The target, an endonuclease domain-containing protein from Allisonella histaminiformans: MGKYIYGTPRAKQHARHLRKTMTREEGILWRCYLRKYPVRFYRQYAIGEYIADFYCRQAKLVIELDGLQHFMEAGQEHDPKRTGFMEKFGIQVLRFTNKEILSNLYGVCEYIDLVVKNRLKKLQNS

The starting binder, an antibody Fv numbered sequentially along each chain: VH: QVQLVQSGAEVKKPGASVKVSCKASGYTFTDLPLNWVRQAPGQGLEWIGWIFLYDGYAKYNEKFKGRVTMTRDTSISTAYMELSRLRSDDTAVYYCATANFFGSELRFYWGQGTLVTVSS VL: DIQMTQSPSSLSASVGDRVTITCKASQNINSYLAWFQQKPGKAPKALIYSASNLLSGVPSRFSGSGSGTDFTLTISSLQPEDFATYYCQQGYEPPLTFGQGTKLEIK

The predicted pose of the binder on its target:
Amino acid sequence: MGKYIYGTPRAKQHARHLRKTMTREEGILWRCYLRKYPVRFYRQYAIGEYIADFYCRQAKLVIELDGLQHFMEAGQEHDPKRTGFMEKFGIQVLRFTNKEILSNLYGVCEYIDLVVKNRLKKLQNS
Amino acid sequence: QVQLVQSGAEVKKPGASVKVSCKASGYTFTDLPLNWVRQAPGQGLEWIGWIFLYDGYAKYNEKFKGRVTMTRDTSISTAYMELSRLRSDDTAVYYCATANFFGSELRFYWGQGTLVTVSS
Amino acid sequence: DIQMTQSPSSLSASVGDRVTITCKASQNINSYLAWFQQKPGKAPKALIYSASNLLSGVPSRFSGSGSGTDFTLTISSLQPEDFATYYCQQGYEPPLTFGQGTKLEIK
């Protein structure tokens, strides 16, 4: 249960830095919804070499927002490699644009709840 | 329980400004965005804008471009909407409103409304 | 700006009737639509969000449907307390426009 992929030491260090510098849209989604969600979400969570904007460990669900900078030095983040890595380990990735957060926060929150509930049901049946 | 309590009715002359307050209680003030909506007498609802209370980022309906400013004072859990260069067609009841999620439950909360009358 | 057009502008119905109110968006808004009820002298009350999700505490006789541009609010068995004006609102992009309202009168 707590034995899924942990972040590398380098990724964990970067994640701690990024948690201090959330974007406006990340802050909105976190404070308005994810922080209070009944099933735990983590922000700027290291998974292998990658840093997820938000991660629900129980649902194996990553949430990513547009325009997030995950690394200060070099862009080690590649969309297809990142997505392929997550999917290889049974992690679903949801992506939202910053426009969706700023214009349709409540719809975004509802969709996240739907996906979390579906994921938990599917994983319990496995 | 979540409550939004607005300032009292105001009478203004054309060209003046009005600043309506909305005091929140029963939740963490900066966790939710706050909307401002108005309703002219006998008319429908019109969205003025919203403000994200943590950092003060506001988005305004372009109809009010240059005349509306939304602010907040987090130390007293109060949001403000200021409308300048008032015209007679700005006469309306002004509402603040927000929504809160608890898992799959969504709850909407409205202030009681503030009548602003603009007359010579 | 996205225009929201409600039909009808007003209607009268009897207790127990099935009532349908429609809302049409000038462009695709996916399912980002809410329905509100407003009684005279009172602030609006939300009934439905995201087109079909009933808010807690709202009677189950209320339902919503639709996606894209065409949306419907239905009251399956009208009650005396349902006398009100009903508004739709799109949440797809600012300005978050409302429909012009539908006044429902009970006989």

The site is mostly helical. On one side, the target's basic Arg24, Arg31, Arg35 and Lys36 accompany Ile28, Cys32 and Tyr33. On the other, a stretch from Leu102 to Lys117 presents Ser103, Tyr106 and the acidic Glu110 and Asp113.

Every structure and effect described here is computed rather than measured. Each round is compared with the reference, the best design up to that point.

Would the heavy-chain F52W variant be expected to bind less well than the starting design?

Prediction: No, it would bind better. In CDR-H2, Phe52 rests against the target's Ile28 and Leu102. Tryptophan keeps Ile28 and trades Leu102 for Arg24, Arg31 and Cys32, so its larger ring probably covers this helix more fully. Elsewhere, heavy-chain Asp31 gains a salt bridge to target Arg31 and heavy-chain Trp50 a hydrogen bond to the Leu102 backbone, while light-chain Asn53 loses its bond to Glu110. The mutation is kept.

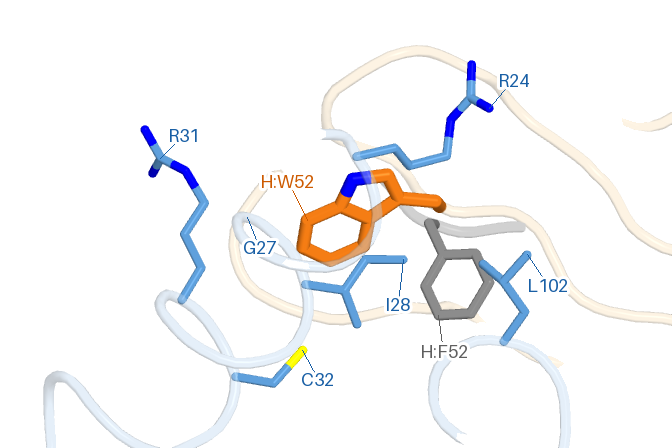
Heavy-chain F52W, with the old side chain gray, the new one orange, and target Arg24, Ile28, Arg31, Cys32 and Leu102 blue. In every panel, a dashed line is a polar contact in that particular model; a bond that most other predictions lack is treated as absent in the text.

Can light-chain Y92E be regarded as beneficial for modelled engagement of the target?

Prediction: No, it is highly detrimental. Tyr92 in CDR-L3 only grazes the target's Ser103 and Asn104, and the glutamate variant cannot be placed reliably on the target. Such light contact does not explain so large a loss. Tyrosine stays.

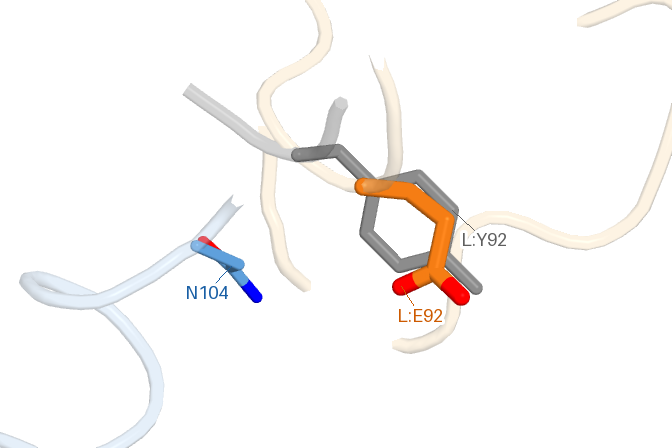
Light-chain Y92E beside target Asn104.

Is heavy-chain N100D computed to be affinity-enhancing, affinity-reducing or affinity-neutral?

Prediction: Strongly affinity-reducing. Asn100 in CDR-H3 hydrogen-bonds to the target's Lys36. Aspartate might seem a natural partner for lysine, yet no dependable complex emerges. Perhaps the loop needs the amide's hydrogen-bond donor, or a charge here is too costly to strip of water. Asparagine is retained.

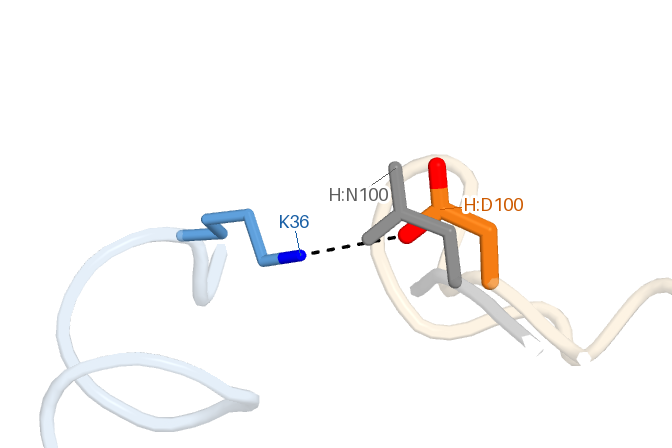
Heavy-chain N100D beside target Lys36.

Relative to the reference, is heavy-chain D31S/L32I/F101Y with light-chain S50R predicted to bind more tightly or more loosely?

Prediction: Far more loosely. In the reference, heavy-chain Asp31 pairs with the target's Arg31 and Arg35, Leu32 brushes target Cys32 and Lys36, and Phe101 lies against target Tyr33, Tyr106 and Cys109. Light-chain Ser50 hydrogen-bonds to target Glu110. The variant's placement is uncertain. Removing the acid or crowding the serine's space could be responsible, but neither is tested alone. The set is discarded.

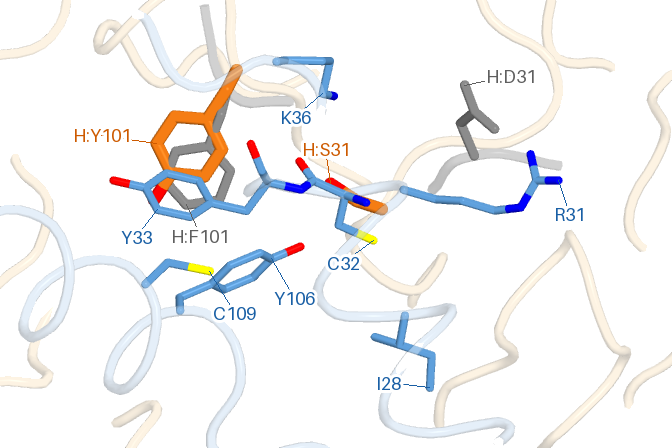
Heavy-chain F101Y and D31S, overlaid on the earlier pose, with target Arg31, Tyr33, Tyr106 and Cys109.

After light-chain L96Y, does the modelled binder attach better than before?

Prediction: Yes, it attaches better. Leu96 in CDR-L3 scarcely reaches the target's Ser103, whereas tyrosine hydrogen-bonds to that residue's backbone. The longer reach and polar tip appear to outweigh the loss of the bond between heavy-chain Trp50 and target Leu102. Tyr96 joins the reference.

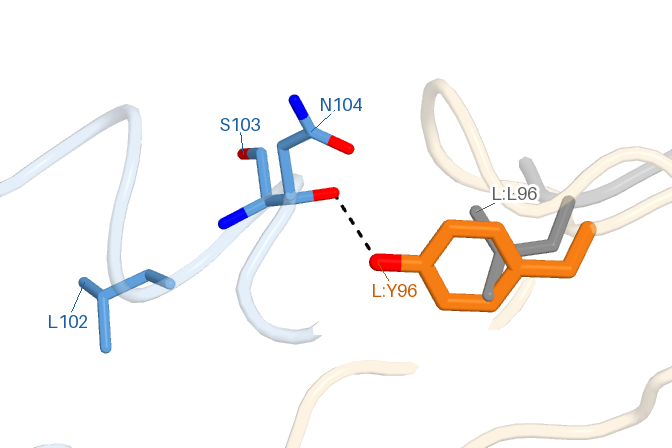
Light-chain L96Y with target Leu102, Ser103 and Asn104.

Would heavy-chain F101W with light-chain P94Q be expected to bind less well than the reference?

Prediction: No, about as well. Tryptophan keeps the phenylalanine's contacts and adds the target's Cys32. In CDR-L3, glutamine replaces proline's contact with target Ser103 by a hydrogen bond to the Leu102 backbone. New contacts need not bring a net gain, and neither mutation is kept.

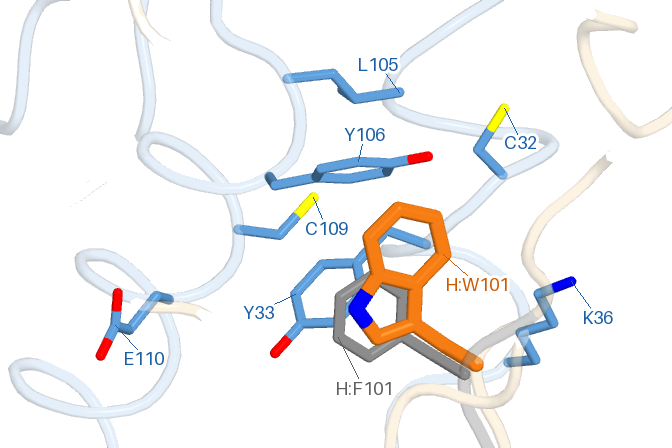
Heavy-chain F101W among target Cys32, Tyr33, Tyr106 and Cys109.

Does heavy-chain F101Y with light-chain P94I benefit predicted engagement?

Prediction: No, the pair is inconsequential. Tyrosine sits against the target's Tyr33, Tyr106 and Cys109 just as phenylalanine does, while isoleucine touches target Ser103 more lightly than proline. The patch around heavy-chain position 101 seems to accept different aromatic rings. The reference is unchanged.

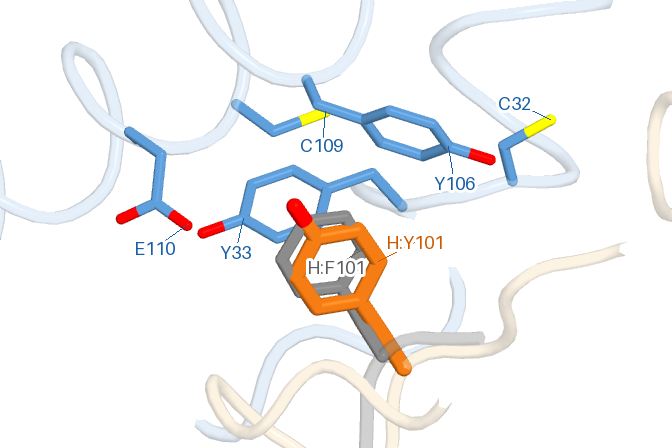
Heavy-chain F101Y among target Tyr33, Tyr106 and Cys109.

Does heavy-chain G103Y with light-chain Y49R enhance computed affinity, reduce it or leave it alone?

Prediction: The pair is affinity-neutral. Light-chain Tyr49, a framework residue, skims the target's Glu110, and arginine forms a salt bridge there. Light-chain Glu93 also gains one with target Lys99. In CDR-H3, Gly103 lightly touches target Tyr33, Lys36, Tyr37 and Pro38, but tyrosine finds no lasting partner. The changes may offset each other or may each matter little. Neither is carried forward.

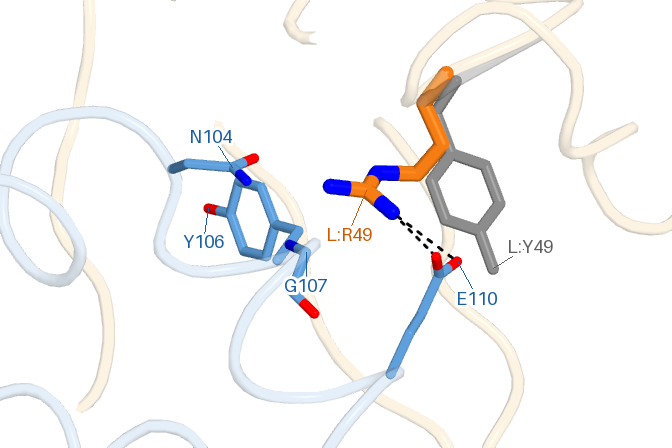
Light-chain Y49R near target Tyr106 and Glu110, with the old binder overlaid on the new pose.

Is heavy-chain Y54R/Y57W/A99M/G103A modelled as a tighter or a looser binder than the reference?

Prediction: Much looser. Beforehand, the binder's Tyr54, Tyr57 and Ala99 lean on the target's Arg31, Arg24 and Tyr106 respectively, and Gly103 makes only glancing contact. Afterwards there is no trustworthy arrangement to inspect. Arginine facing arginine could repel, and methionine could overfill the alanine's space, though the causes cannot be separated. The reference stands.

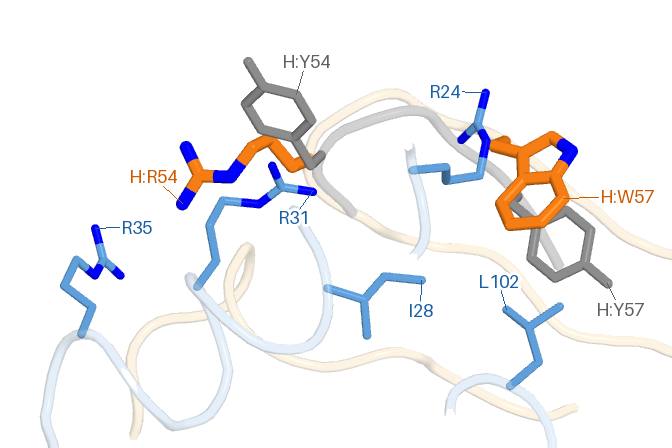
Heavy-chain Y57W and Y54R with target Arg24, Arg31, Arg35 and Leu102.

After heavy-chain F101Y/S104R, is the binder expected to attach better?

Prediction: Yes, it attaches better. Ser104 in CDR-H3 only brushes the target, while arginine lies against target Pro38 and forms a salt bridge with Asp113. Tyr101 preserves the existing ring contacts. Since F101Y brings no gain in its earlier pairing with P94I, the new charge pair is the likelier cause, although S104R is not tested alone. Both mutations enter the reference.

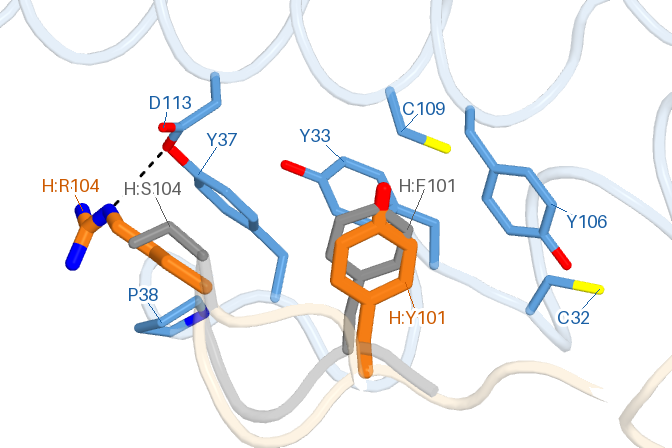
Heavy-chain F101Y/S104R with target Tyr33, Pro38, Tyr106 and Asp113.

Would heavy-chain T30L/W52H/Y57N with light-chain G91E be predicted to bind less well?

Prediction: Yes, far less well. Heavy-chain Trp52 and Tyr57 both cover the target's Arg24, with Trp52 extending along the helix. Heavy-chain Thr30 grazes target Arg31, and light-chain Gly91 grazes target Ser103 and Asn104. The variant has no convincing placement. Shrinking the aromatic side chains may remove useful surface, and glutamate may not fit where glycine does. None of these mutations is kept.

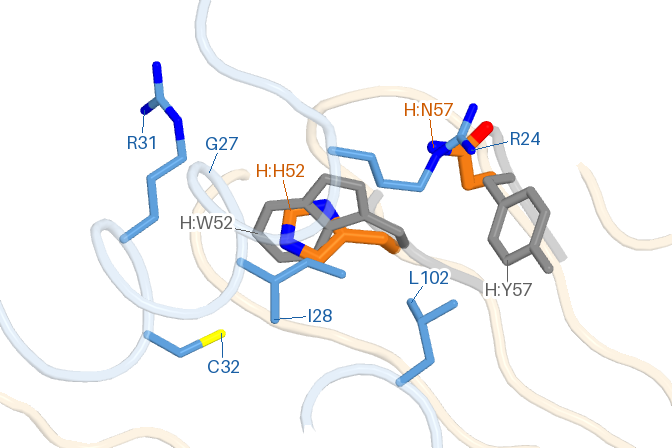
Heavy-chain W52H and Y57N, overlaid on the earlier pose, with target Arg24, Ile28, Arg31 and Cys32.

Can light-chain S31T be counted as beneficial for computed engagement?

Prediction: No, it is inconsequential. Ser31 in CDR-L1 has no consistent contact with the target, and threonine only just reaches target Glu110. An extra methyl group at the rim plausibly changes little. The reference keeps serine in this round.

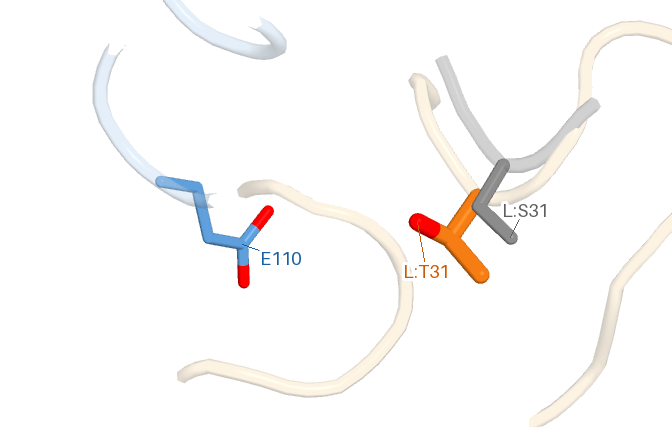
Light-chain S31T near target Glu110.

How does heavy-chain Y57F with light-chain S31T/E93D/P94I rate for predicted affinity: enhancing, reducing or neutral?

Prediction: Affinity-enhancing. Heavy-chain Phe57 keeps the tyrosine's contact with target Arg24 and adds Leu102, a suitable neighbour for a nonpolar ring. Light-chain Asp93 hydrogen-bonds to target Ser103, where the longer glutamate has no stable partner. Heavy-chain Trp50 also regains its bond to the Leu102 backbone. Light-chain positions 31 and 94 still make little or no contact, so Phe57 and Asp93 are plausible contributors, though neither is isolated. The whole set is carried forward.

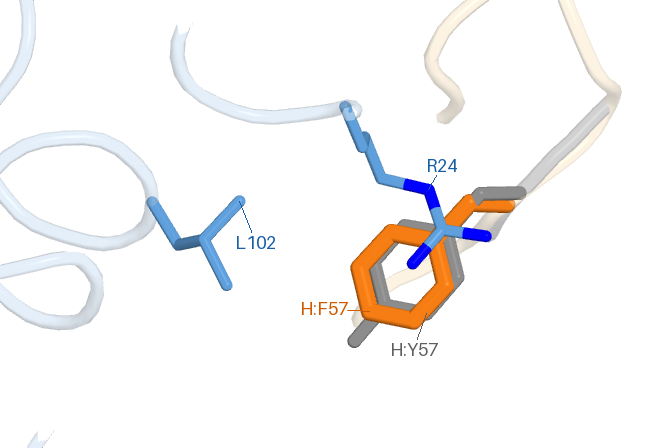
Heavy-chain Y57F with target Arg24 and Leu102.

Compared with the reference, is heavy-chain D55R expected to bind more tightly or more loosely?

Prediction: Much more loosely. Asp55 in CDR-H2 forms a salt bridge with the target's Arg24, whereas arginine merely brushes target Met22. Heavy-chain Trp52 and Phe57 also lose target Cys32 and Leu102 respectively, although heavy-chain Arg104 picks up Lys117. Reversing the charge probably both breaks the pairing and unsettles the nearby rings. Aspartate stays.

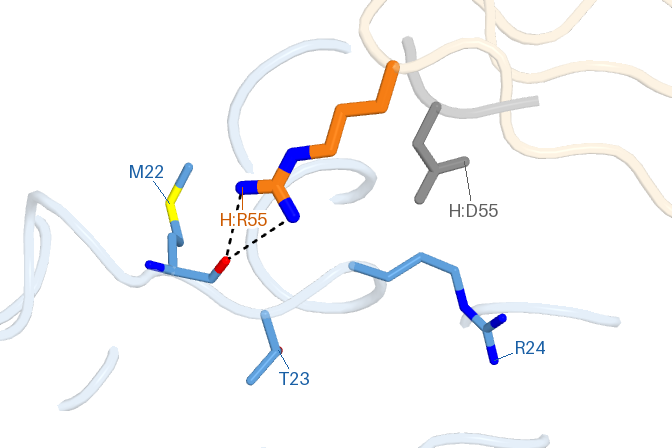
Heavy-chain D55R with target Met22, Thr23 and Arg24.

With heavy-chain D31M/F57Y/N100H and light-chain I94V, does the modelled binder attach better than before?

Prediction: No, it attaches far less well. The mutations remove the acid that pairs with the target's Arg31 and Arg35 and the amide that bonds to Lys36. They also alter the ring against target Arg24 and Leu102 and a marginal contact with Ser103. No reliable complex results. Earlier losses involving heavy-chain Asp31 and Asn100 make those positions the leading suspects. The set is dropped.

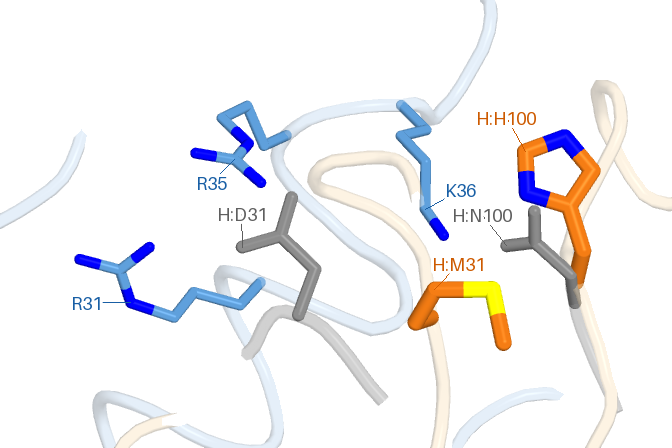
Heavy-chain D31M and N100H, overlaid on the earlier pose, with target Arg31, Arg35 and Lys36.

Would heavy-chain F57Y/Y101E be computed to bind less well than the reference?

Prediction: Yes, much less well. Glu101 still meets the target's Tyr33 and Tyr106 but loses Cys109, and Tyr57 keeps target Arg24 but loses Leu102. The binder shifts, shedding contacts made by heavy-chain Asp31, Trp50 and Arg104. Earlier references accommodate Tyr57, so a charge in this largely nonpolar patch is probably the greater problem. Neither mutation is retained.

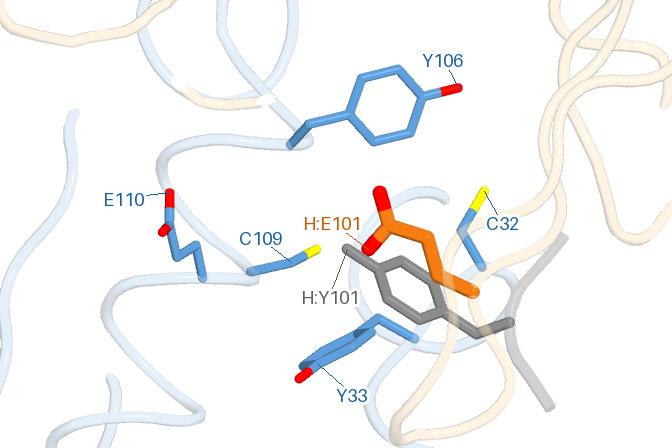
Heavy-chain Y101E among target Tyr33, Tyr106, Cys109 and Glu110.

Is heavy-chain F57G/K59R/Y101S with light-chain Y32N beneficial for predicted engagement?

Prediction: No, it is severely detrimental. The rings of heavy-chain Phe57 and Tyr101 disappear, as does that of light-chain Tyr32, which lies on the target's Asn104 and Gly107. Heavy-chain Lys59 has only a faint contact with target Leu102. The variant cannot be positioned with confidence. Loss of so much aromatic surface is a reasonable explanation, with no single mutation isolated. The reference holds.

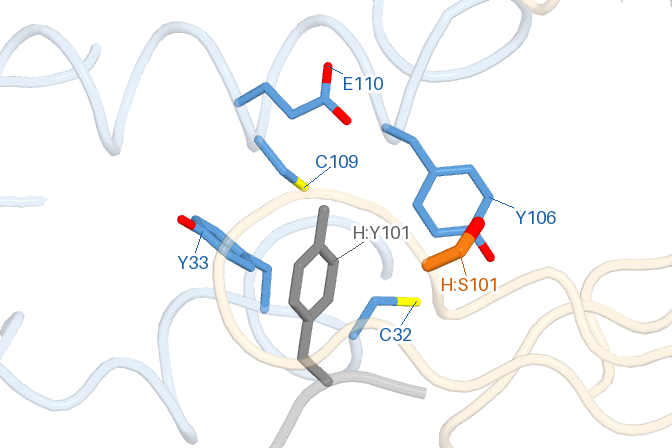
Heavy-chain Y101S, overlaid on the earlier pose, with target Tyr33, Tyr106 and Cys109.

The best design overall carries heavy-chain F52W/Y57F/F101Y/S104R and light-chain S31T/E93D/P94I/L96Y. It is predicted to bind far better than the starting design, and its interface is modelled with confidence.

Its sequence: VH: QVQLVQSGAEVKKPGASVKVSCKASGYTFTDLPLNWVRQAPGQGLEWIGWIWLYDGFAKYNEKFKGRVTMTRDTSISTAYMELSRLRSDDTAVYYCATANYFGRELRFYWGQGTLVTVSS VL: DIQMTQSPSSLSASVGDRVTITCKASQNINTYLAWFQQKPGKAPKALIYSASNLLSGVPSRFSGSGSGTDFTLTISSLQPEDFATYYCQQGYDIPYTFGQGTKLEIK

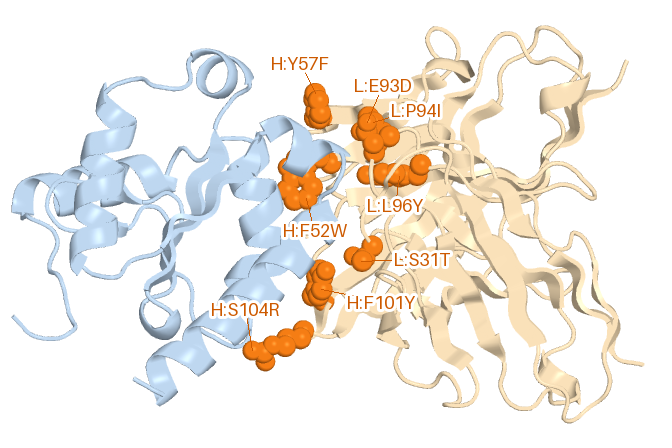
The whole final complex, with the target pale blue, the binder pale orange and side chains that differ from the start as orange spheres.

Against this target, the predictions favor aromatic packing flanked by complementary charges. On the heavy chain, they favor tryptophan at 52 against the target helix from Arg24 to Cys32, and an aromatic ring at 101 against target Tyr33, Tyr106 and Cys109, where phenylalanine, tyrosine and tryptophan all appear acceptable. Heavy-chain Asp55 facing target Arg24 and Asn100 facing target Lys36 are worth preserving. With support only from combined mutations, they also favor heavy-chain Asp31 near target Arg31 and Arg35, Phe57 beside target Leu102, and Arg104 reaching target Asp113.

On the light chain, the predictions favor hydrogen bonds to target Ser103, from Tyr96 and possibly Asp93, and keeping Tyr92 despite its slight contact. They disfavor a positive charge at heavy-chain 55, an acid at heavy-chain 100 or light-chain 92 and probably at heavy-chain 101, and replacing several interface rings with smaller side chains at once.